Engineer: What surface of the target does the binder cover?

Analyst: A strand, a short loop and neighbouring helices on a PqqD family chaperone of lasso peptide biosynthesis, from Actinomycetes. All structures and binding effects here are computed, not measured.

Engineer: The target sequence is: MTVRLPEHVTLVPVPGSEEGDRPAAVLLDGRTGDYWQLNATAHLVLSALLDGASSGEAARALVDAHPEAAGRAQADVDEIVAGLTTAGLIE

The starting nanobody, numbered sequentially rather than by an antibody scheme, is: EVQLQASGGGLVQPGGSLRLSCAASGIILSDYDVSWYRQAPGKQREVVATIKITGRTEYQDSVEGRFTISRDMAKNTVYLQMNSLKPEDTAVYFCNAGNRHIQHPDYWGQGTQVTVSS

The predicted pose of the binder on its target:
């Protein structure tokens, strides 16, 4: 399964997001002007999937970056994919 | 157009109770994780409770045992029952549909003020 953004959706990384509650990235819907805020986990996972990673590979990337996430990594990936799919932000 | 509206706030004494409602139009809440957030003046917005699409619930440590999140699928509404309220619970409360990883800022709408004071 290959994950990609629809033509009208743009992923925009947010500079300076290592502090506090700022999002790590934004998904912008260019047709409506709507946007969604991604935390660091969602940004990492989506970036991996867009580079061709499988769901399992994205979970491993998450564990590699955040070893404390090992018990939740696959669940987090599944939740992120479901949320992006439901919002029409990936295909 | 998606709209989420939080309501049910008010002024209560310590130890009191309030029930907040998050009503949605434009989406079916049972298709999303729904979270209650709160923000006190000068503080960061924080997640208080989440009900997952599966029905599983998660709570911030400071409210566990006192707050209960639930949903009514027929009314497309999520509730936060707040018992044993403390002054520290004073904040504007917001609801959001999505999950903690992906949030739509415009879905925050207006929050509902909860004030706990003697």
């Amino acid at each position: 399964m290959t994950v990609r953004l629809p033509e009208h959706v743009t992923l925009v990384p947010v500079p300076g997001s290592e502090e506090g509650d700022r999002p790590a990235a934004v998904l912008l819907d260019g047709r409506t002007g709507d946007y969604w805020q991604l935390n660091a986990t969602a940004h990492l996972v989506l970036s991996a999937l867009l580079d061709g990673a499988s769901s399992g590979e994205a979970a491993r990337a998450l564990v590699d970056a955040h070893p404390e996430a090992a018990g939740r990594a696959q669940a987090d990936v599944d939740e992120i994919v479901a949320g992006l799919t439901t919002a029409g932000l990936i295909e | 157009e998606v709209q989420l509206q939080a309501s049910g706030g008010g002024l209560v004494q310590p130890g009191g109770s309030l029930r907040l409602s998050c009503a949605a139009s434009g989406i079916i809440l049972s298709d999303y994780d729904v979270s209650w957030y709160r923000q006190a003046p000068g503080k960061q917005r924080e997640v208080v409770a989440t009900i997952k699409i599966t029905g599983r619930t998660e709570y911030q440590d400071s409210v566990e045992g006192r707050f209960t999140i639930s949903r009514d699928m027929a009314k497309n509404t999520v509730y936060l029952q707040m018992n044993s309220l403390k002054p520290e619970d004073t904040a504007v409360y917001f609801c959001n549909a999505g999950n903690r990883h992906i949030q739509h800022p415009d879905y925050w709408g207006q929050g509902t003020q909860v004030t706990v004071s003697s």

With that as the reference, how does E58H+R100L+H101G fare?

Analyst: It is a poorer predicted binder. It removes charges in CDR2 and CDR3 and a ring in CDR3, but neither it nor the reference is reliably placed on the target, so contacts cannot explain the result.

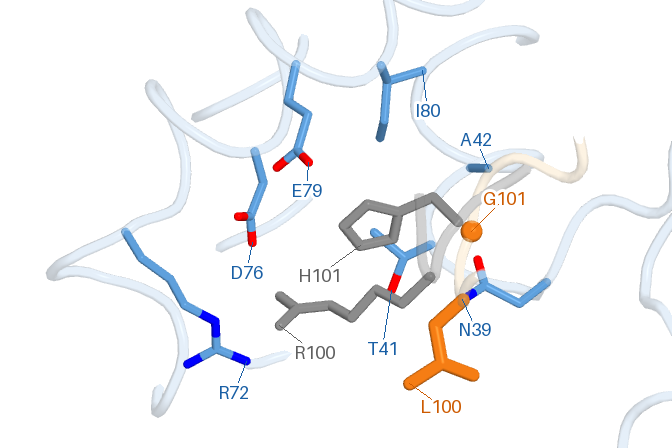
H101G and R100L near target Asn39, Asp76 and Ile80, with old side chains gray, new ones orange and target residues blue. Dashes in these pictures mark polar contacts in a single prediction; some don't hold up in repeat predictions, and the text doesn't count them.

Engineer: And N99Q+I102L+Y107R, all in CDR3?

Analyst: This mutant is also a poorer predicted binder. Its position is uncertain, and the mutations' effects cannot be separated.

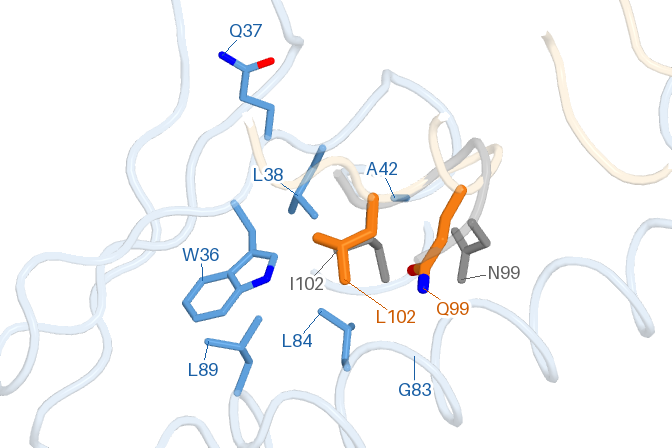
I102L and N99Q near target Trp36, Leu38 and Leu84.

Engineer: What about K52N+R100T+H101N?

Analyst: Again, a poorer predicted binder. Smaller, neutral polar side chains in CDR2 and CDR3 leave the binding mode unresolved.

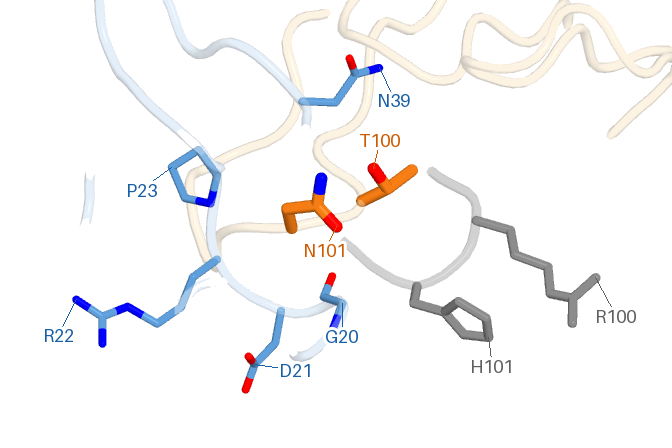
H101N and R100T near target Asp21, Arg22 and Asn39, with the old binder overlaid on the new pose.

Engineer: What does Q103W do?

Analyst: It gives a poorer predicted binder. Tryptophan offers CDR3 a broad aromatic face, but no dependable contacts emerge.

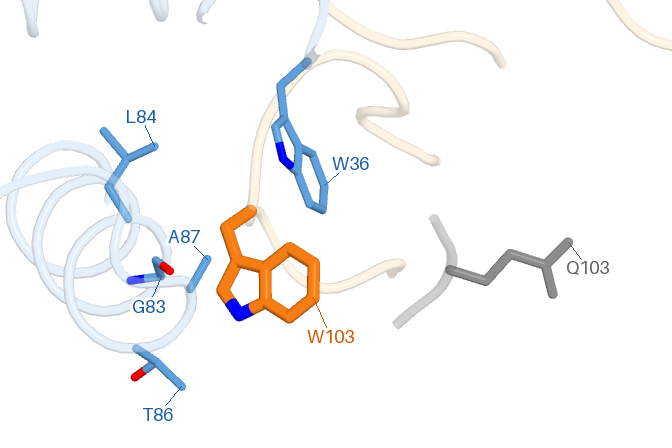
Q103W near target Trp36, Leu84 and Thr86, with the old binder overlaid on the new pose.

Engineer: And N99T?

Analyst: A poorer predicted binder than the reference. This CDR3 amide becomes a branched alcohol, with no settled interface to show why that matters.

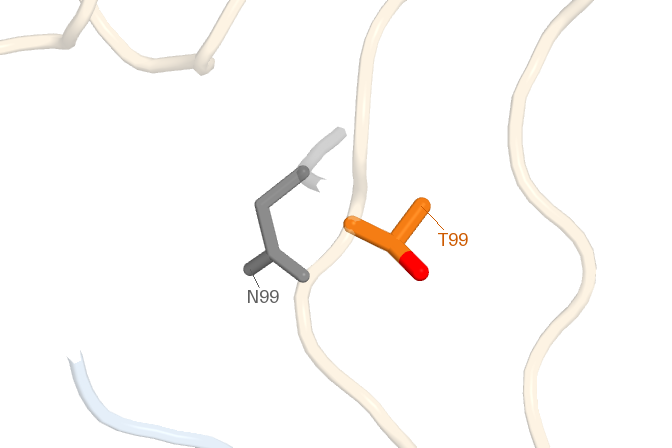
N99T, with the old binder overlaid on the new pose and no target residue close enough to draw.

Engineer: How about Y32F+I102D+Y107L?

Analyst: That is a poorer predicted binder too. CDR1 loses a hydroxyl, while CDR3 gains a charge and loses a ring. The placement remains unreliable, and the starting design stays the reference.

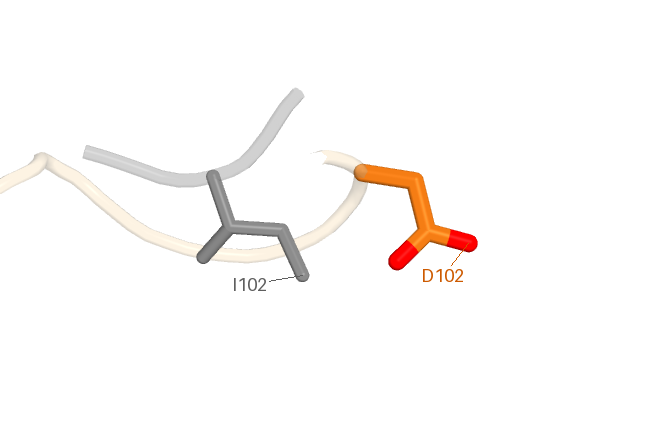
I102D, with the old binder overlaid on the new pose and no target residue close enough to draw.

Engineer: What happens with K52F, in CDR2?

Analyst: It is a far better predicted binder and becomes the reference. With lysine there is no trustworthy pose; with phenylalanine there is one, and the ring rests against target Glu79. Lysine might seem the natural partner for glutamate, but a rigid ring can cover the side chain's hydrocarbon stem, which may help seat the loop.

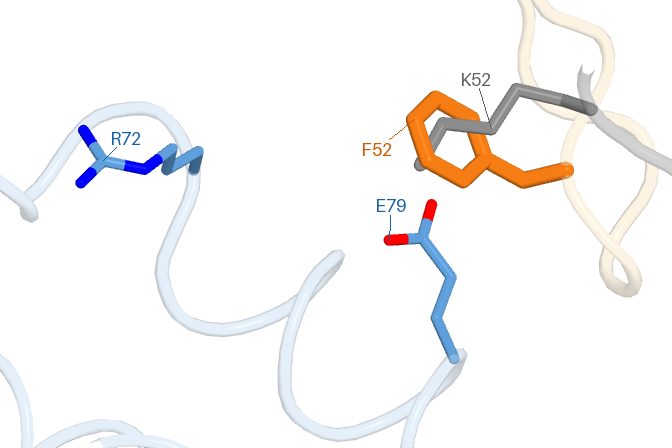
K52F beside target Arg72 and Glu79.

Engineer: On top of that, L29F+N99H+P105K?

Analyst: This is a far better predicted binder again, so all three mutations join K52F in the reference. Binder positions 29, in CDR1, and 105, in CDR3, make no lasting target contact before or after. Asn99 grazes target Glu79 and Gly83, and His99 only Gly83. Meanwhile, the binder's unchanged His104 gains a hydrogen bond to target Asp34. The benefit may come indirectly through loop shape, and no single mutation can be credited.

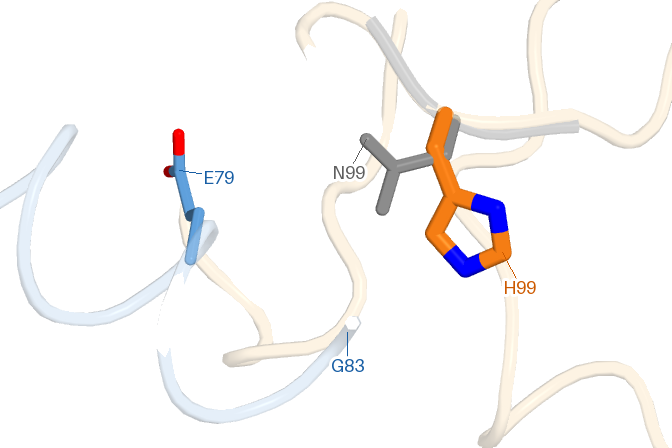
N99H beside target Glu79 and Gly83.

Engineer: What of R100F+H101V+I102V?

Analyst: It is a far poorer predicted binder, with no reliable pose left. In the reference, binder Arg100 only brushes target Asn39. His101, however, hydrogen-bonds to target Asn39 and Asp76, pairs backbones with Asn39, and packs against Asn39, Thr41 and Ile80. Binder Ile102 sits against target Trp36, Leu38, Gly83 and Leu84. Valine is smaller than either and has no side-chain hydrogen bonds to offer, which plausibly contributes.

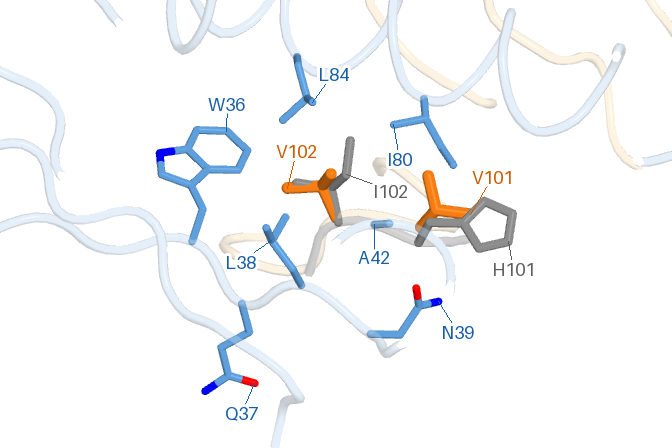
H101V and I102V near target Trp36, Leu38, Asn39 and Ile80.

Engineer: And Q103N?

Analyst: It is about as good a predicted binder as the reference, which stays. Both glutamine and asparagine make a backbone-to-backbone hydrogen bond with Gln37 in the target's strand. That bond needs no side-chain atoms, which probably explains why shortening is tolerated.

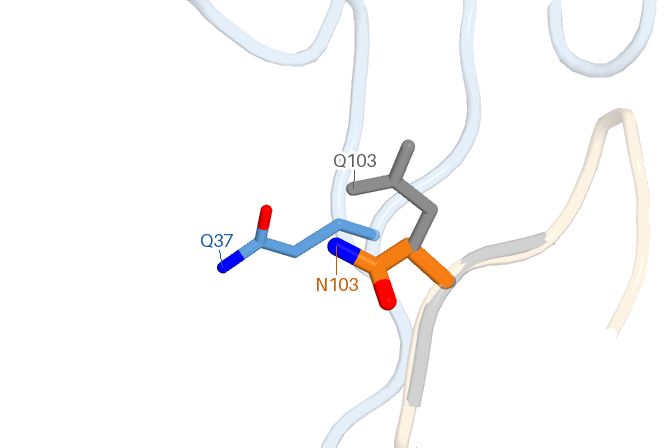
Q103N beside target Gln37.

Engineer: What does I102F give?

Analyst: A poorer predicted binder. Phenylalanine meets the same target Trp36, Leu38, Gly83 and Leu84 as isoleucine, and binder His101 even adds packing against target Asp76. The contacts don't explain the drop; perhaps this hydrophobic patch fits a branched chain better than a bulky ring.

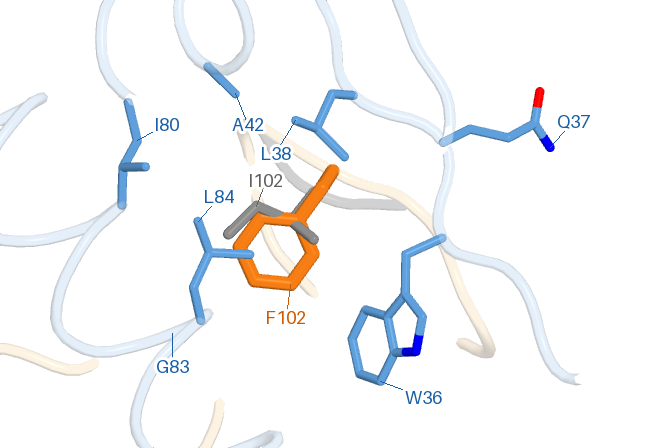
I102F near target Trp36, Leu38, Gly83 and Leu84.

Engineer: How does H101Y compare?

Analyst: The mutant is a poorer predicted binder. Tyrosine keeps the backbone bond with target Asn39 and a hydrogen bond to Asp76, and extends the packing to Asp76 and Glu79. But the additional hydrogen bond to Asn39 disappears, and binder Ile53 loses contact with Glu79. Histidine's compact ring, with its two nitrogens, seems better suited to linking these polar partners.

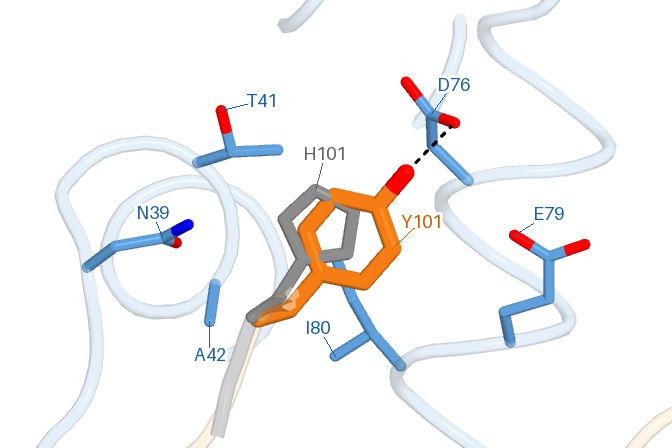
H101Y near target Asn39, Thr41, Asp76, Glu79 and Ile80.

Engineer: And R100G+H101F+I102L?

Analyst: Here the result is a far poorer predicted binder. Binder Gly100 gives up arginine's light touch on target Asn39. Phe101 lies against target Thr41, Asp76 and Ile80 but makes none of histidine's hydrogen bonds. Leu102 keeps isoleucine's partners, while binder Ile53 comes away from target Glu79. The lost hydrogen bonds are a likely cause, though the mutations come together.

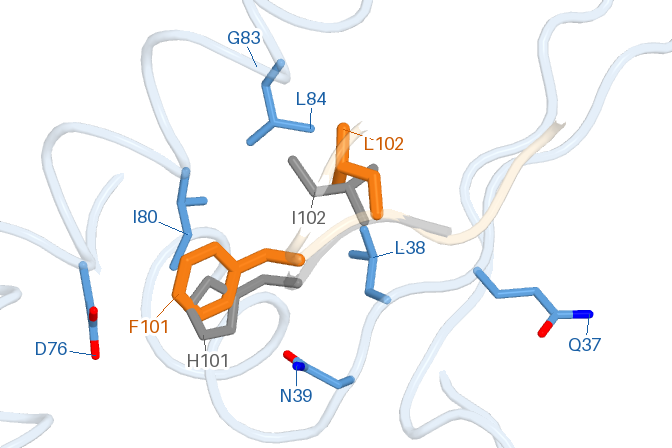
H101F and I102L near target Leu38, Asn39, Asp76 and Leu84.

Engineer: What about D31R+T54S+R56P?

Analyst: It is a far poorer predicted binder. Binder position 31, in CDR1, skims target Thr86 either way. In CDR2, Thr54 packs against target Asp78 and Glu79, and Arg56 lies on Ala75 and forms a salt bridge with Glu79. Serine and proline merely graze Glu79, and binder Ile53 loses it too. Giving up both charge pairing and packing on this acidic helix probably accounts for the drop.

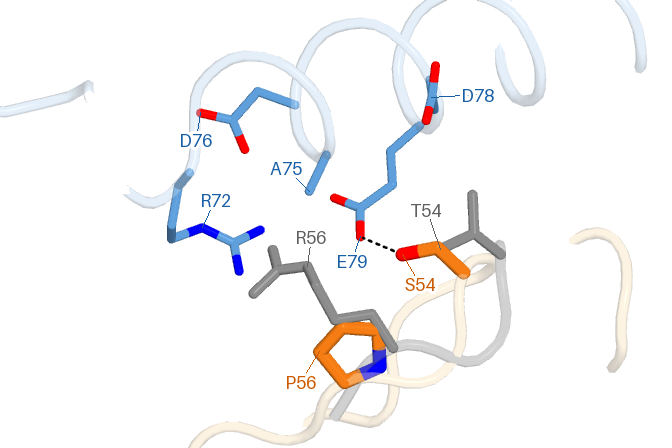
R56P and T54S near target Ala75, Asp78 and Glu79.

Engineer: What does F52I do?

Analyst: It makes a far poorer predicted binder. Isoleucine still touches target Glu79, but binder Arg56 leaves target Ala75, and the hydrogen bonds from binder His101 to target Asp76 and from His104 to Asp34 are lost. Hydrophobicity alone appears insufficient: the ring may help position both CDR2 and CDR3.

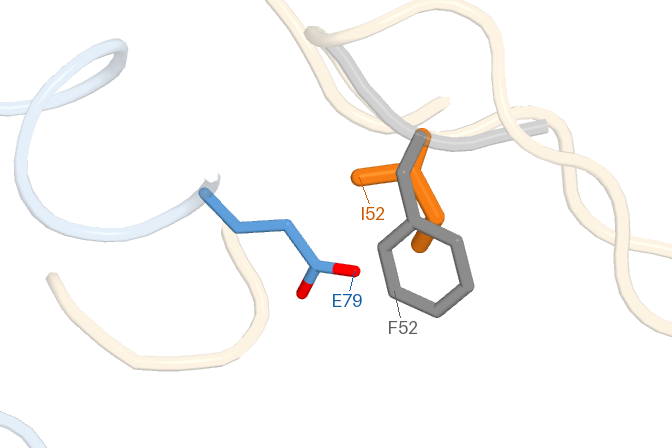
F52I beside target Glu79.

Engineer: And its neighbour, I53P?

Analyst: Also a far poorer predicted binder. Isoleucine nestles against target Glu79 and Ala82, whereas with proline the whole placement becomes uncertain. Proline has less reach, lacks a backbone NH and restricts the loop, any of which could unseat CDR2.

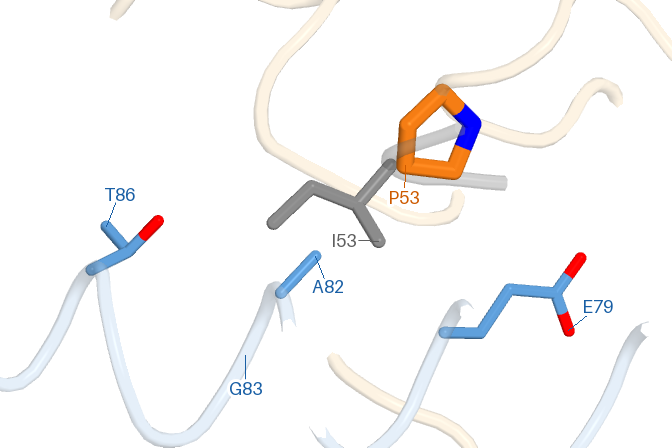
I53P near target Glu79, Ala82, Gly83 and Thr86.

Engineer: How does D31N+I53P+I102Y fare?

Analyst: This mutant is a far poorer predicted binder. No dependable pose remains to replace binder Asp31's faint contact with target Thr86, Ile53's packing on the helix or Ile102's on the hydrophobic patch. I53P does comparable damage alone, so this says little about the other mutations.

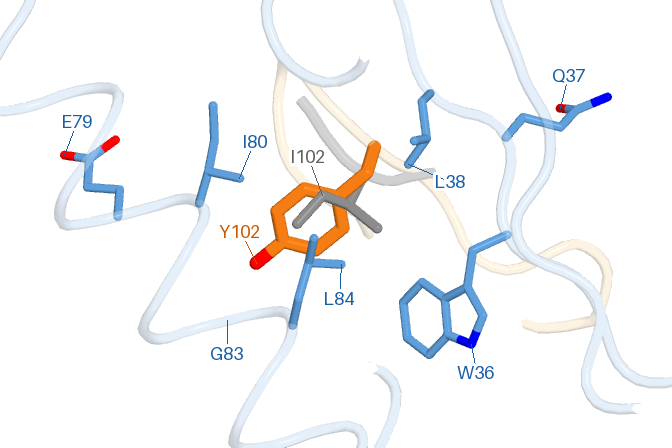
I102Y near target Trp36, Leu38, Gly83 and Leu84.

Engineer: Which design comes out best?

Analyst: The one carrying L29F+K52F+N99H+P105K. It is a far better predicted binder than the start, with a confidently modelled interface.

Its sequence is: EVQLQASGGGLVQPGGSLRLSCAASGIIFSDYDVSWYRQAPGKQREVVATIFITGRTEYQDSVEGRFTISRDMAKNTVYLQMNSLKPEDTAVYFCNAGHRHIQHKDYWGQGTQVTVSS

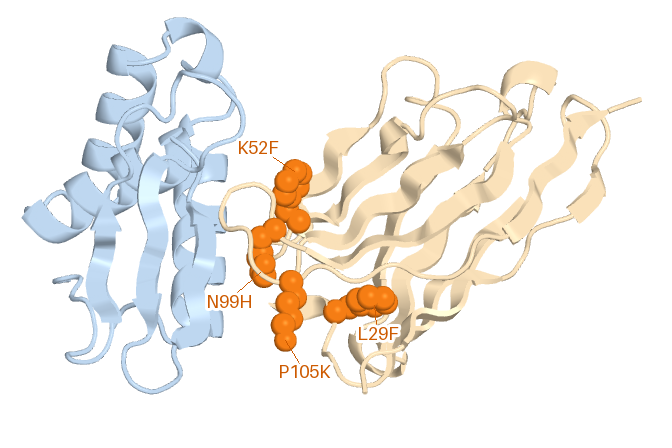
The final complex, with the target pale blue, the binder pale orange and side chains that differ from the start as orange spheres.

Engineer: So what does this target want from a binder?

Analyst: The predictions favor a CDR2 that covers the helix around target Glu79, with an aromatic Phe52, a branched hydrophobic Ile53, Thr54 for packing and a positive Arg56 for the salt bridge. The last two are only tested together.

In CDR3, they favor His101 linking target Asn39 and Asp76, and Ile102 on the patch formed by target Trp36, Leu38, Gly83 and Leu84. Binder position 103 pairs its backbone with target Gln37 and accepts either amide side chain. Binder His104 hydrogen-bonds to target Asp34 and packs against Asp34 and Trp36. Binder Phe29, His99 and Lys105 are favored as a set, despite little direct contact.

They disfavor lysine or isoleucine at binder position 52, proline at 53, tyrosine at 101 and phenylalanine at 102, along with combinations that strip away the polar contacts of binder Arg56 or His101.